Side-chain changes in a nanobody against a NifU domain protein

The target was the NIF system FeS cluster assembly NifU N-terminal domain-containing protein from an Acidobacteriota bacterium.

Target sequence, possibly a single domain: MNQYSETFLDHYRRPRNLGDLVDSDAVAIVHNEICGDVLRVAIAVEPDTEAERRRIIAIRFKAYGCAATIAVASVISEMVVGTRVADIDRIDDDDVVAALDGLPAGRIHAVVLGRAALREAIAQLS

Starting nanobody, numbered sequentially like the target: EVQLQASGGGFVQPGGSLRLSCAASGSTSLGDVVGWFRQAPGKEREFVSAIINDGIEYSYYADSVKGRFTISRDNSKNTVYLQMNSLRAEDTATYYCAPLGLNFDAEDDDYWGQGTQVTVSS

In silico complex, binder last:
């Protein structure tokens, strides 16, 4: 763990929004076919007749994988609460890495997985 | 501490089948997630397949084995199975199973036990 920032270690050791979400609007499961990491994300959005205006009001995740997958899912969950679903792609890989005060290049797969889980959950909203 | 034992390996011709078993010893449960990994001589350990059972059931596979391997779990026997069909020479490896916790890291050697040898040769 010496290769990780204090911010990363905080998110790994005390992950935010870990667990299940009661009455979620969408649930997605994604996995990495090379390393076997898996991430499940559940979201709830505010009711709005305009789908693109809907904001994420709650998010929960479960992660089975490396420390980076847990820390990334934790920080993404904090970054997206209150964000409109139409605006989620404005948060890019570099924003996630910066929010963790750095991430080794060999761990970028965790960012890819975390963003994929979120996009998949949003795609399932009706 | 969960101790998992892989078994069922052997010699098989290309195109053949084997079923591997992963069982917990004693009164120990398998846990929510069990994964299969393999290591060929001179290569790094690689992911093969995993099964989740934590209020949902989800199975997933490495691309190299999709359509040929099937993972399943029998909770009454406290066992996970890997059914391997259409075996190829490149499937030759020692196969390992391990419990996957919420913080599992595939690069952490603490989770590996003994494996079972699968050899595919004519």
């Amino acid at each position: 763990m010496n290769q990780y920032s204090e911010t990363f270690l905080d998110h790994y050791r005390r992950p935010r929004n870990l667990g299940d979400l009661v009455d979620s609007d969408a649930v997605a499961i994604v996995h990495n076919e090379i390393c076997g990491d898996v991430l499940r994300v559940a979201i709830a959005v505010e009711p709005d007749t305009e789908a693109e205006r809907r904001r994420i009001i709650a998010i929960r995740f479960k992660a089975y994988g490396c420390a980076a997958t847990i820390a990334v899912a934790s920080v993404i969950s904090e970054m997206v609460v209150g964000t409109r679903v139409a605006d989620i792609d404005r948060i890019d890989d570099d924003d996630v890495v910066a929010a963790l005060d750095g991430l080794p290049a060999g761990r970028i797969h965790a960012v890819v997985l975390g963003r994929a889980a979120l996009r998949e959950a949003i795609a399932q909203l009706s | 501490e969960v101790q998992l034992q892989a078994s069922g390996g052997g010699f098989v011709q290309p195109g053949g089948s084997l079923r591997l078993s992963c069982a917990a010893s004693g009164s120990t449960s398998l846990g929510d997630v069990v994964g299969w990994f393999r290591q060929a001589p001179g290569k790094e350990r690689e992911f093969v397949s995993a099964i989740i059972n934590d209020g949902i059931e989800y199975s997933y596979y490495a691309d190299s084995v999709k359509g040929r391997f099937t993972i399943s779990r029998d909770n009454s026997k406290n066992t996970v199975y890997l059914q391997m069909n259409s075996l190829r020479a490149e499937d030759t490896a020692t196969y390992y199973c391990a419990p996957l916790g919420l913080n599992f890291d595939a690069e952490d050697d603490d989770y590996w036990g003994q494996g079972t040898q699968v050899t595919v040769s004519s």

All structures and effects on binding were predictions from the assessment of computer-built interfaces, and none was measured.

Step 1. The starting nanobody, as the first parent sequence, received Tyr58→His in CDR2 and Gly101→Leu in CDR3. Tyr58 had packed against the target's Ile29 and Val38 and hydrogen-bonded to its His31, while Gly101 grazed target Gly65. The pair was predicted to be severely damaging and was discarded. No reliable binding arrangement emerged. Histidine offers less nonpolar surface than tyrosine, and leucine restricts a backbone that glycine leaves flexible, so either could have been responsible.

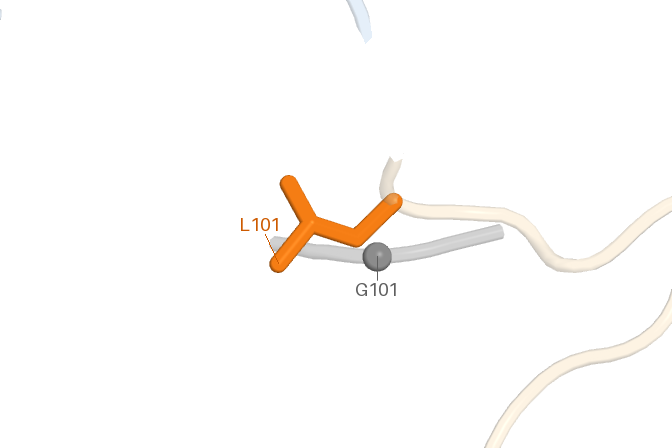
Gly101→Leu is overlaid on the parent pose with the old side chain gray and the new one orange; target residues, blue in these close-ups, are too distant to be drawn here. Throughout, dashed lines are the polar contacts of just the one model drawn; the text counts only contacts that most of the models share.

Step 2. Val33→Ile in CDR1 was combined with Phe104→Ile in CDR3. Val33 had rested against target Tyr64, and Phe104 had only brushed target Gly65. Affinity was expected to fall sharply, so the parent sequence stayed. The model could not place this variant with confidence. Both changes preserved hydrophobic character, which suggested that shape mattered at one or both sites.

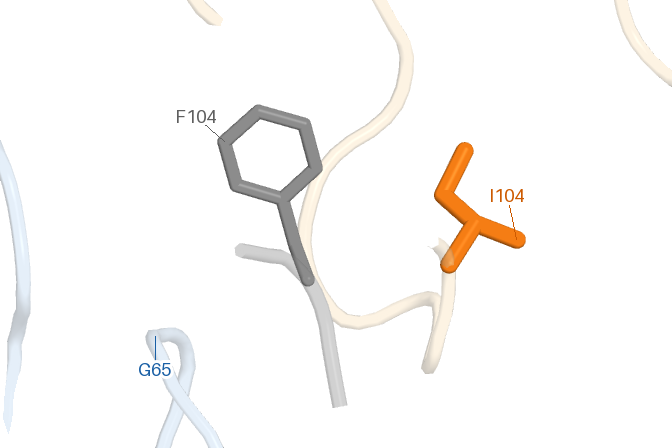
Phe104→Ile is overlaid on the parent pose beside target Gly65.

Step 3. CDR2 took both Asp54→Glu and Tyr58→Ser. Asp54 had formed salt bridges with the target's Arg40 and Lys62 and a hydrogen bond with its Tyr64, while Tyr58 lay against target Ile29, Val38 and His31. The combination was predicted to be highly damaging and was dropped. Its docking was uncertain. Glutamate keeps the charge but carries it farther out, possibly beyond the best reach of its partners, and serine cannot cover the surface that a ring does.

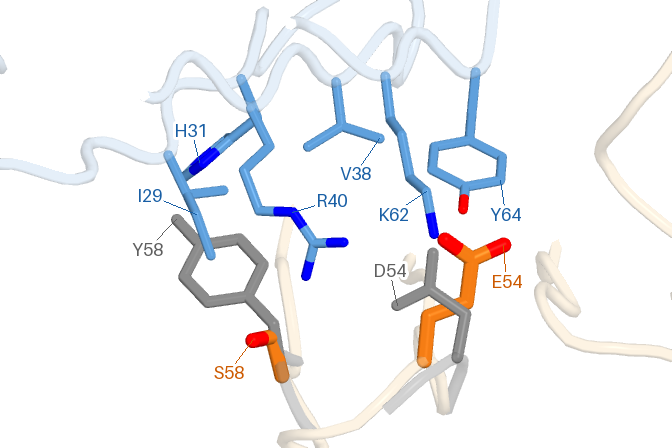
Asp54→Glu and Tyr58→Ser are overlaid on the parent pose with target Ile29, His31, Val38, Arg40, Lys62 and Tyr64.

Step 4. Asp54→Tyr was paired with Gly101→Glu. The aspartate had engaged the target's Arg40, Lys62 and Tyr64, whereas the glycine lay at the edge of target Gly65. These changes were expected to reduce affinity greatly and were not kept. No dependable complex was obtained. Removing the negative charge opposite a basic patch was a plausible cause, although giving position 101 a side chain may also have contributed.

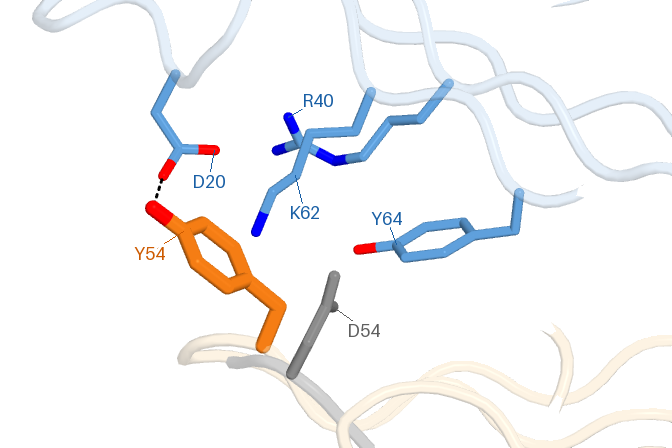
Asp54→Tyr is shown with target Asp20, Arg40, Lys62 and Tyr64.

Step 5. This step introduced Tyr58→Gln and Gly101→Val, replacing the ring on target Ile29, Val38 and His31 and the glycine near target Gly65. The prediction was a large loss of affinity, and the parent sequence was retained. The binding mode was unresolved. Glutamine can hydrogen-bond but lacks a flat packing face, and branched valine allows far fewer backbone shapes than glycine. Their effects could not be separated.

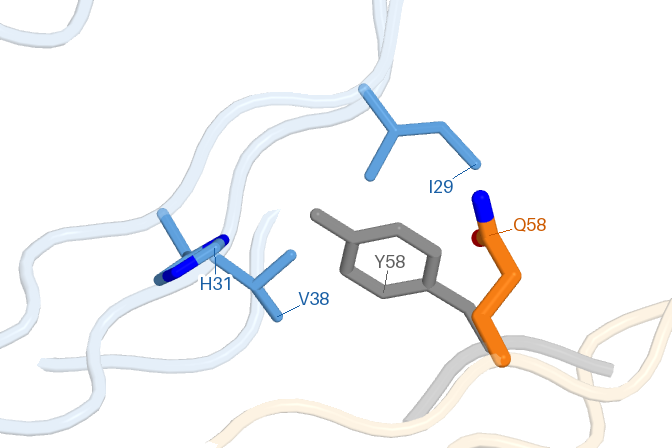
Tyr58→Gln is overlaid on the parent pose with target Ile29, His31 and Val38.

Step 6. Ile56→Tyr in CDR2 accompanied Asn103→Gly in CDR3. Ile56 had packed against target Arg40, and Asn103 had made glancing contact with target Tyr12. The pair was predicted to be advantageous and became the parent sequence. Tyr56 still lay against Arg40, while Gly103 had no lasting partner. Elsewhere, binder Asp54 gained packing on target Tyr64, binder Asp63 gained a backbone hydrogen bond with target Glu33, and binder Tyr58 lost its bond to target His31. An aromatic face suits arginine's flat, charged end, which may have helped, but so might a more flexible CDR3.

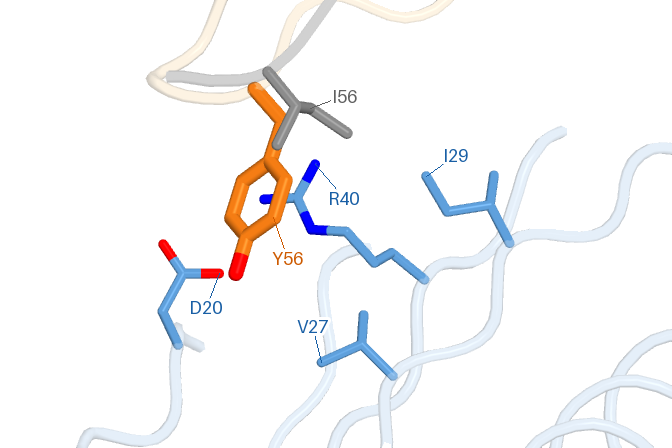
Ile56→Tyr is shown with target Asp20, Val27, Ile29 and Arg40.

Step 7. The changes Ile52→Tyr and Tyr58→His both fell in CDR2, where Ile52 had packed on target Val38 and Tyr58 on target Ile29. Together they were expected to reduce affinity steeply, and neither was adopted. The variant found no convincing position on the target. A tyrosine may have been too bulky over Val38, while histidine would have offered Ile29 a smaller, more polar partner.

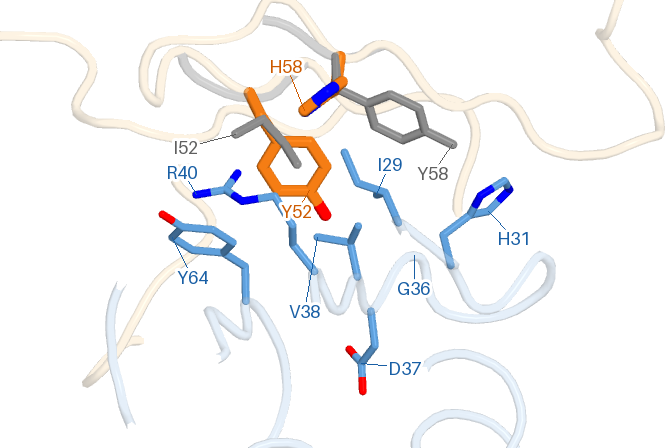
Ile52→Tyr and Tyr58→His are overlaid on the parent pose with target residues including Ile29, His31, Val38 and Tyr64.

Step 8. Leu102→Pro and Phe104→Tyr were made in CDR3. Leu102 had packed against target Ile70, and Phe104 had no persistent contact in this parent sequence. The changes were expected to enhance affinity, and both were carried forward. Pro102 lightly touched the target's Tyr12, Gly65 and Ile70, and Tyr104 skimmed its Cys35, Asp37, Gly65 and Cys66. Such faint contacts did not explain the gain. Proline may have steadied the loop, or the added hydroxyl may have suited the nearby polar groups.

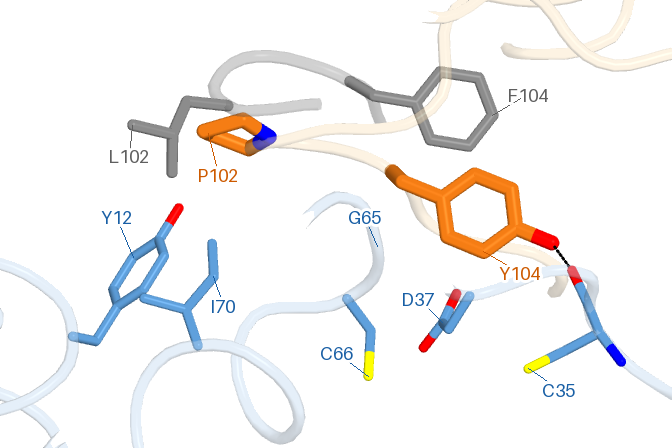
Leu102→Pro and Phe104→Tyr are shown with target Tyr12, Cys35, Asp37, Gly65, Cys66 and Ile70.

Step 9. Tyr58→Arg was tested with Leu100→Ile in CDR3. Tyr58 had rested on target Ile29, and Leu100 had loosely met the target's Cys35, Gly36, Tyr64 and Gly65. The variant was predicted to bind far more weakly and was set aside. It yielded no trustworthy pose. Arginine would have put a charge beside a nonpolar residue, and isoleucine branches closer to the backbone than leucine, which could have spoiled the loop's fit.

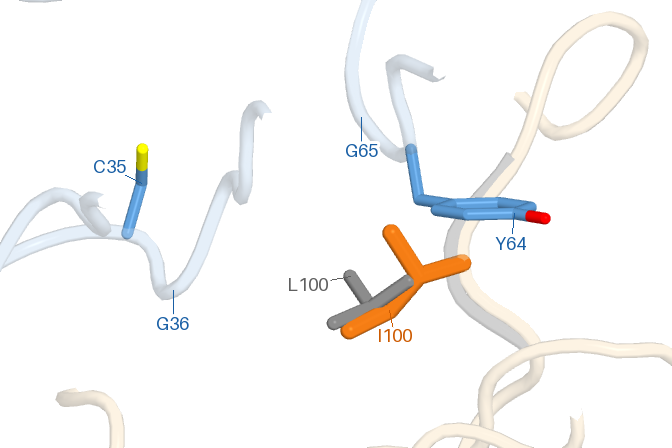
Leu100→Ile is overlaid on the parent pose with target Cys35, Gly36, Tyr64 and Gly65.

Step 10. Tyr56→Met came with Pro102→Glu. Tyr56 had by then packed on both Ile29 and Arg40 of the target, while Pro102 grazed its Tyr12, Gly65 and Ile70. This pair was expected to reduce affinity, leaving the parent sequence in place. Met56 kept the Arg40 contact but lost Ile29, and Glu102 only brushed target Ala63, Gly65 and Ile70. The narrower coverage at position 56 may have been costly, as may exchanging a rigid residue for a flexible, charged one at 102.

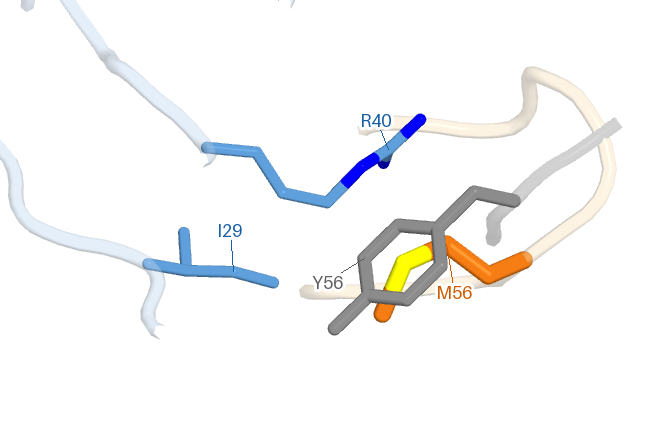
Tyr56→Met is shown with target Ile29 and Arg40.

Step 11. Asp54→Ala and Tyr104→Val were introduced together. Asp54 had held a salt bridge to target Arg40 and both packed on and hydrogen-bonded to target Tyr64; Tyr104 had skimmed target Cys35, Asp37, Gly65 and Cys66. The effect was predicted to be very damaging, and the variant was rejected. Its placement remained doubtful. Alanine can form neither of the aspartate's polar links, and valine lacks the reach of a ring, so both were plausible liabilities.

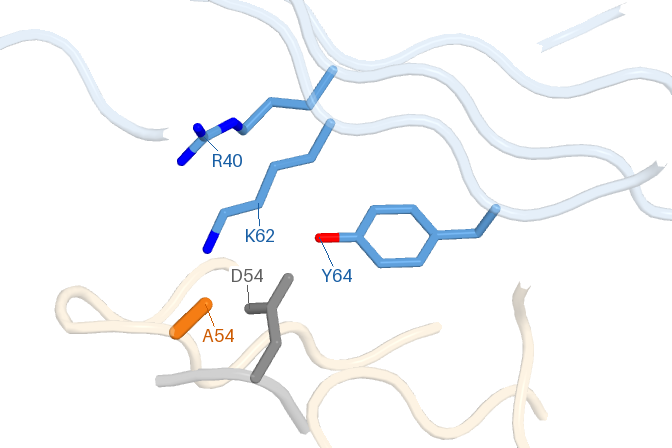
Asp54→Ala is shown with target Arg40, Lys62 and Tyr64.

Step 12. Tyr56→His replaced the ring on target Ile29 and Arg40, and Leu100→Tyr replaced the leucine lying loosely by target Cys35, Gly36, Tyr64 and Gly65. A large drop in affinity was expected, and the parent sequence stood. Tyr100 packed on Gly36 and Tyr64 and hydrogen-bonded to the Gly36 backbone. However, His56 held no steady contact, and binder Asp54 stopped packing on Tyr64. The losses in CDR2 may have outweighed the new contacts, or the larger residue at 100 may itself have shifted the fit.

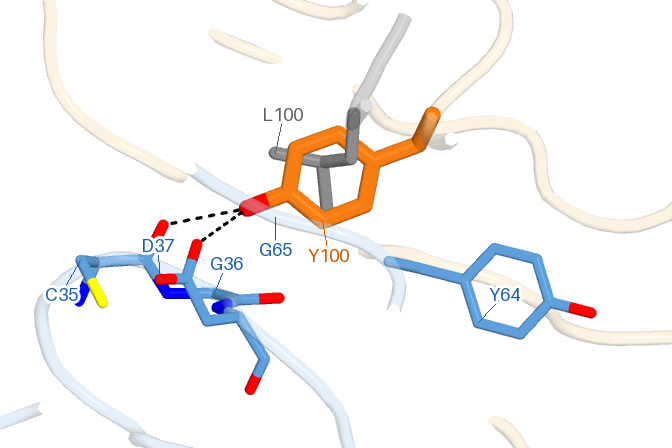
Leu100→Tyr is shown with target Cys35, Gly36, Asp37, Tyr64 and Gly65.

Step 13. Gly31→Pro in CDR1 was combined with Ala106→Tyr in CDR3. Neither original residue had touched the target consistently. The combination was predicted to be advantageous and became the parent sequence. Tyr106 packed against the target's Ile34 and Cys35, while Pro31 remained without a stable partner. The ring probably helped by covering a nonpolar loop surface that alanine could not reach, though stiffening of CDR1 by proline could not be excluded.

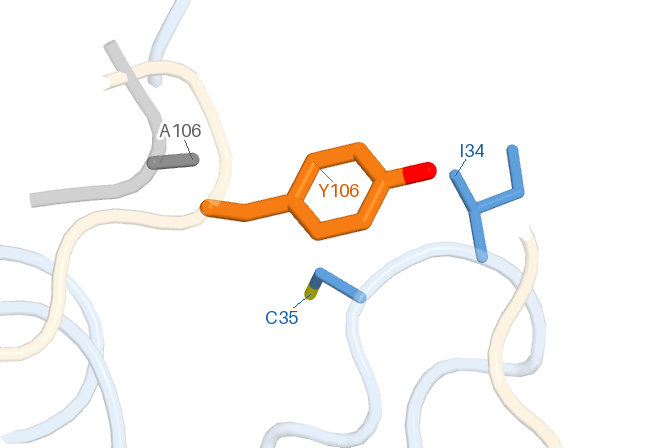
Ala106→Tyr is shown with target Ile34 and Cys35.

Step 14. Asp32→Val in CDR1 was paired with Ile52→Phe. Asp32 had packed on target Tyr64 and Ile52 on target Val38. The changes were expected to reduce affinity greatly and were not retained. Val32 still met Tyr64, and Phe52 spread across the target's Ile29, Val38, Arg40 and Tyr64. Binder Val33 gained contact with Val38, and binder Tyr58 regained its bond to target His31. However, binder Asp54 lost its hold on Tyr64 and approached the like-charged target Asp20, while binder Tyr56 left Arg40. The bulky ring may have gained its contacts by displacing better ones.

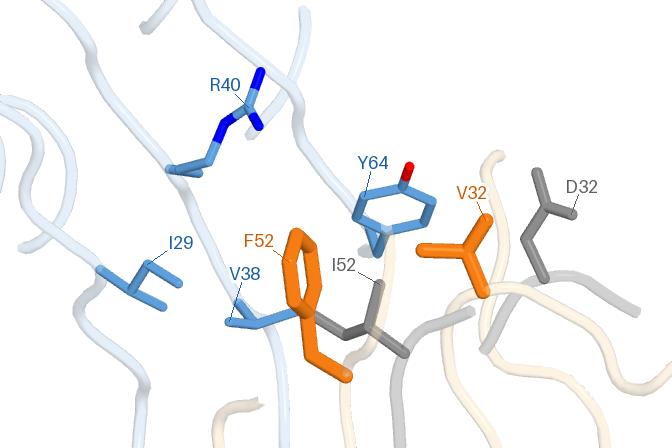
Ile52→Phe and Asp32→Val are shown with target Ile29, Val38, Arg40 and Tyr64.

Step 15. Tyr56→Thr was made alongside Leu100→Val. Tyr56 had covered target Ile29 and Arg40. In this parent sequence, Leu100 packed on target Gly36 and Tyr64 and shared a backbone-to-backbone hydrogen bond with target Gly65. The pair was predicted to be strongly damaging and was discarded. Thr56 had no lasting contact, and Val100 merely grazed Gly36, Asp37, Tyr64 and Gly65. Both side chains were probably too short, and a new backbone hydrogen bond between binder Asp54 and target Lys62 did not compensate.

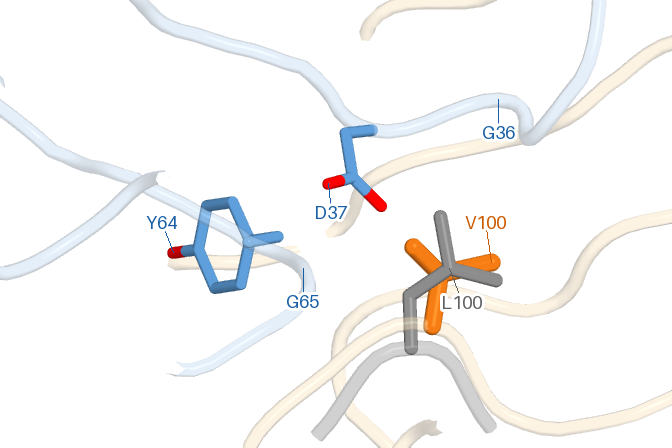
Leu100→Val is shown with target Gly36, Asp37, Tyr64 and Gly65.

Step 16. Asp32→Val was tried with Asp109→Tyr in CDR3. Asp32 had lain against target Tyr64, whereas Asp109 had no regular partner on the target. Affinity was expected to decline sharply, so the parent sequence was kept. Val32 preserved the packing, and Tyr109 made no steady contact. Binder Ile52 gained packing on Tyr64, and binder Asp54 gained a backbone hydrogen bond with target Lys62. These contacts did not account for the result; either aspartate may have supported loop shape or charge balance.

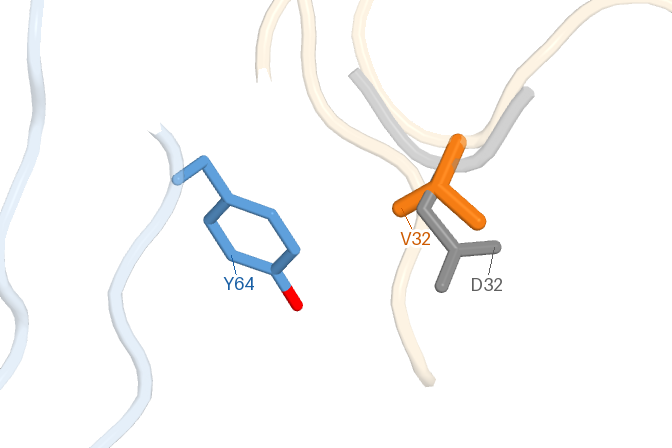
Asp32→Val is shown with target Tyr64.

Step 17. Ile52→Phe and Tyr56→Thr were combined in CDR2, replacing the residue on target Val38 and the one on target Ile29 and Arg40. They were predicted to be severely damaging and were not adopted. No credible complex was modelled. Crowding at position 52 and lost coverage at 56 would both fit the earlier steps, although neither change was ever tested alone.

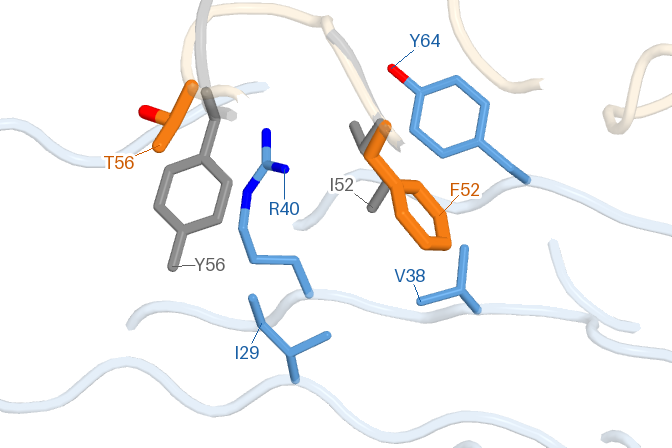
Ile52→Phe and Tyr56→Thr are overlaid on the parent pose with target Ile29, Val38, Arg40 and Tyr64.

The best design overall came from step 13 and carried Gly31→Pro, Ile56→Tyr, Leu102→Pro, Asn103→Gly, Phe104→Tyr and Ala106→Tyr. It was expected to bind far better than the starting nanobody, and its interface was modelled with confidence.

Final sequence: EVQLQASGGGFVQPGGSLRLSCAASGSTSLPDVVGWFRQAPGKEREFVSAIINDGYEYSYYADSVKGRFTISRDNSKNTVYLQMNSLRAEDTATYYCAPLGPGYDYEDDDYWGQGTQVTVSS

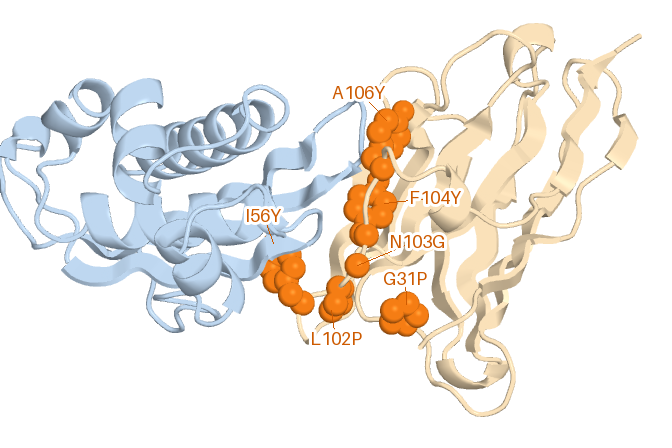
The final complex is shown with the target pale blue, the binder pale orange and side chains that differ from the start as orange spheres.

Because changes always came in pairs, the preferences at single positions remained inferences. Against the target's strands, the predictions favored a short acidic residue at binder position 54, linking target Arg40 and Tyr64, and a compact aliphatic one at 52, over target Val38. They favored tyrosines at 56 and 58 to cover target Ile29, with Tyr56 also lying on Arg40. Binder Asp32 and Val33 rested on target Tyr64. In the framework, Phe47 packed on target Cys35 and Gly36, and Tyr60 packed on target His31, Gly36 and Val38 and bonded to the Gly36 backbone; neither was varied.

Toward the target's loops, the predictions favored binder Leu100 against Gly36 and Tyr64, with its backbone bonded to Gly65. They also favored binder Tyr104, whose hydrogen bond reached the target's Cys35 backbone, and Tyr106 on target Ile34 and Cys35, with glycine, proline and glycine at binder positions 101 to 103. The predictions argued against aromatic bulk at 52, smaller or non-aromatic residues at 56, 58 and 104, a side chain at 101, and replacing Asp32, Asp54 or Leu100, even where a substitute appeared to add contacts.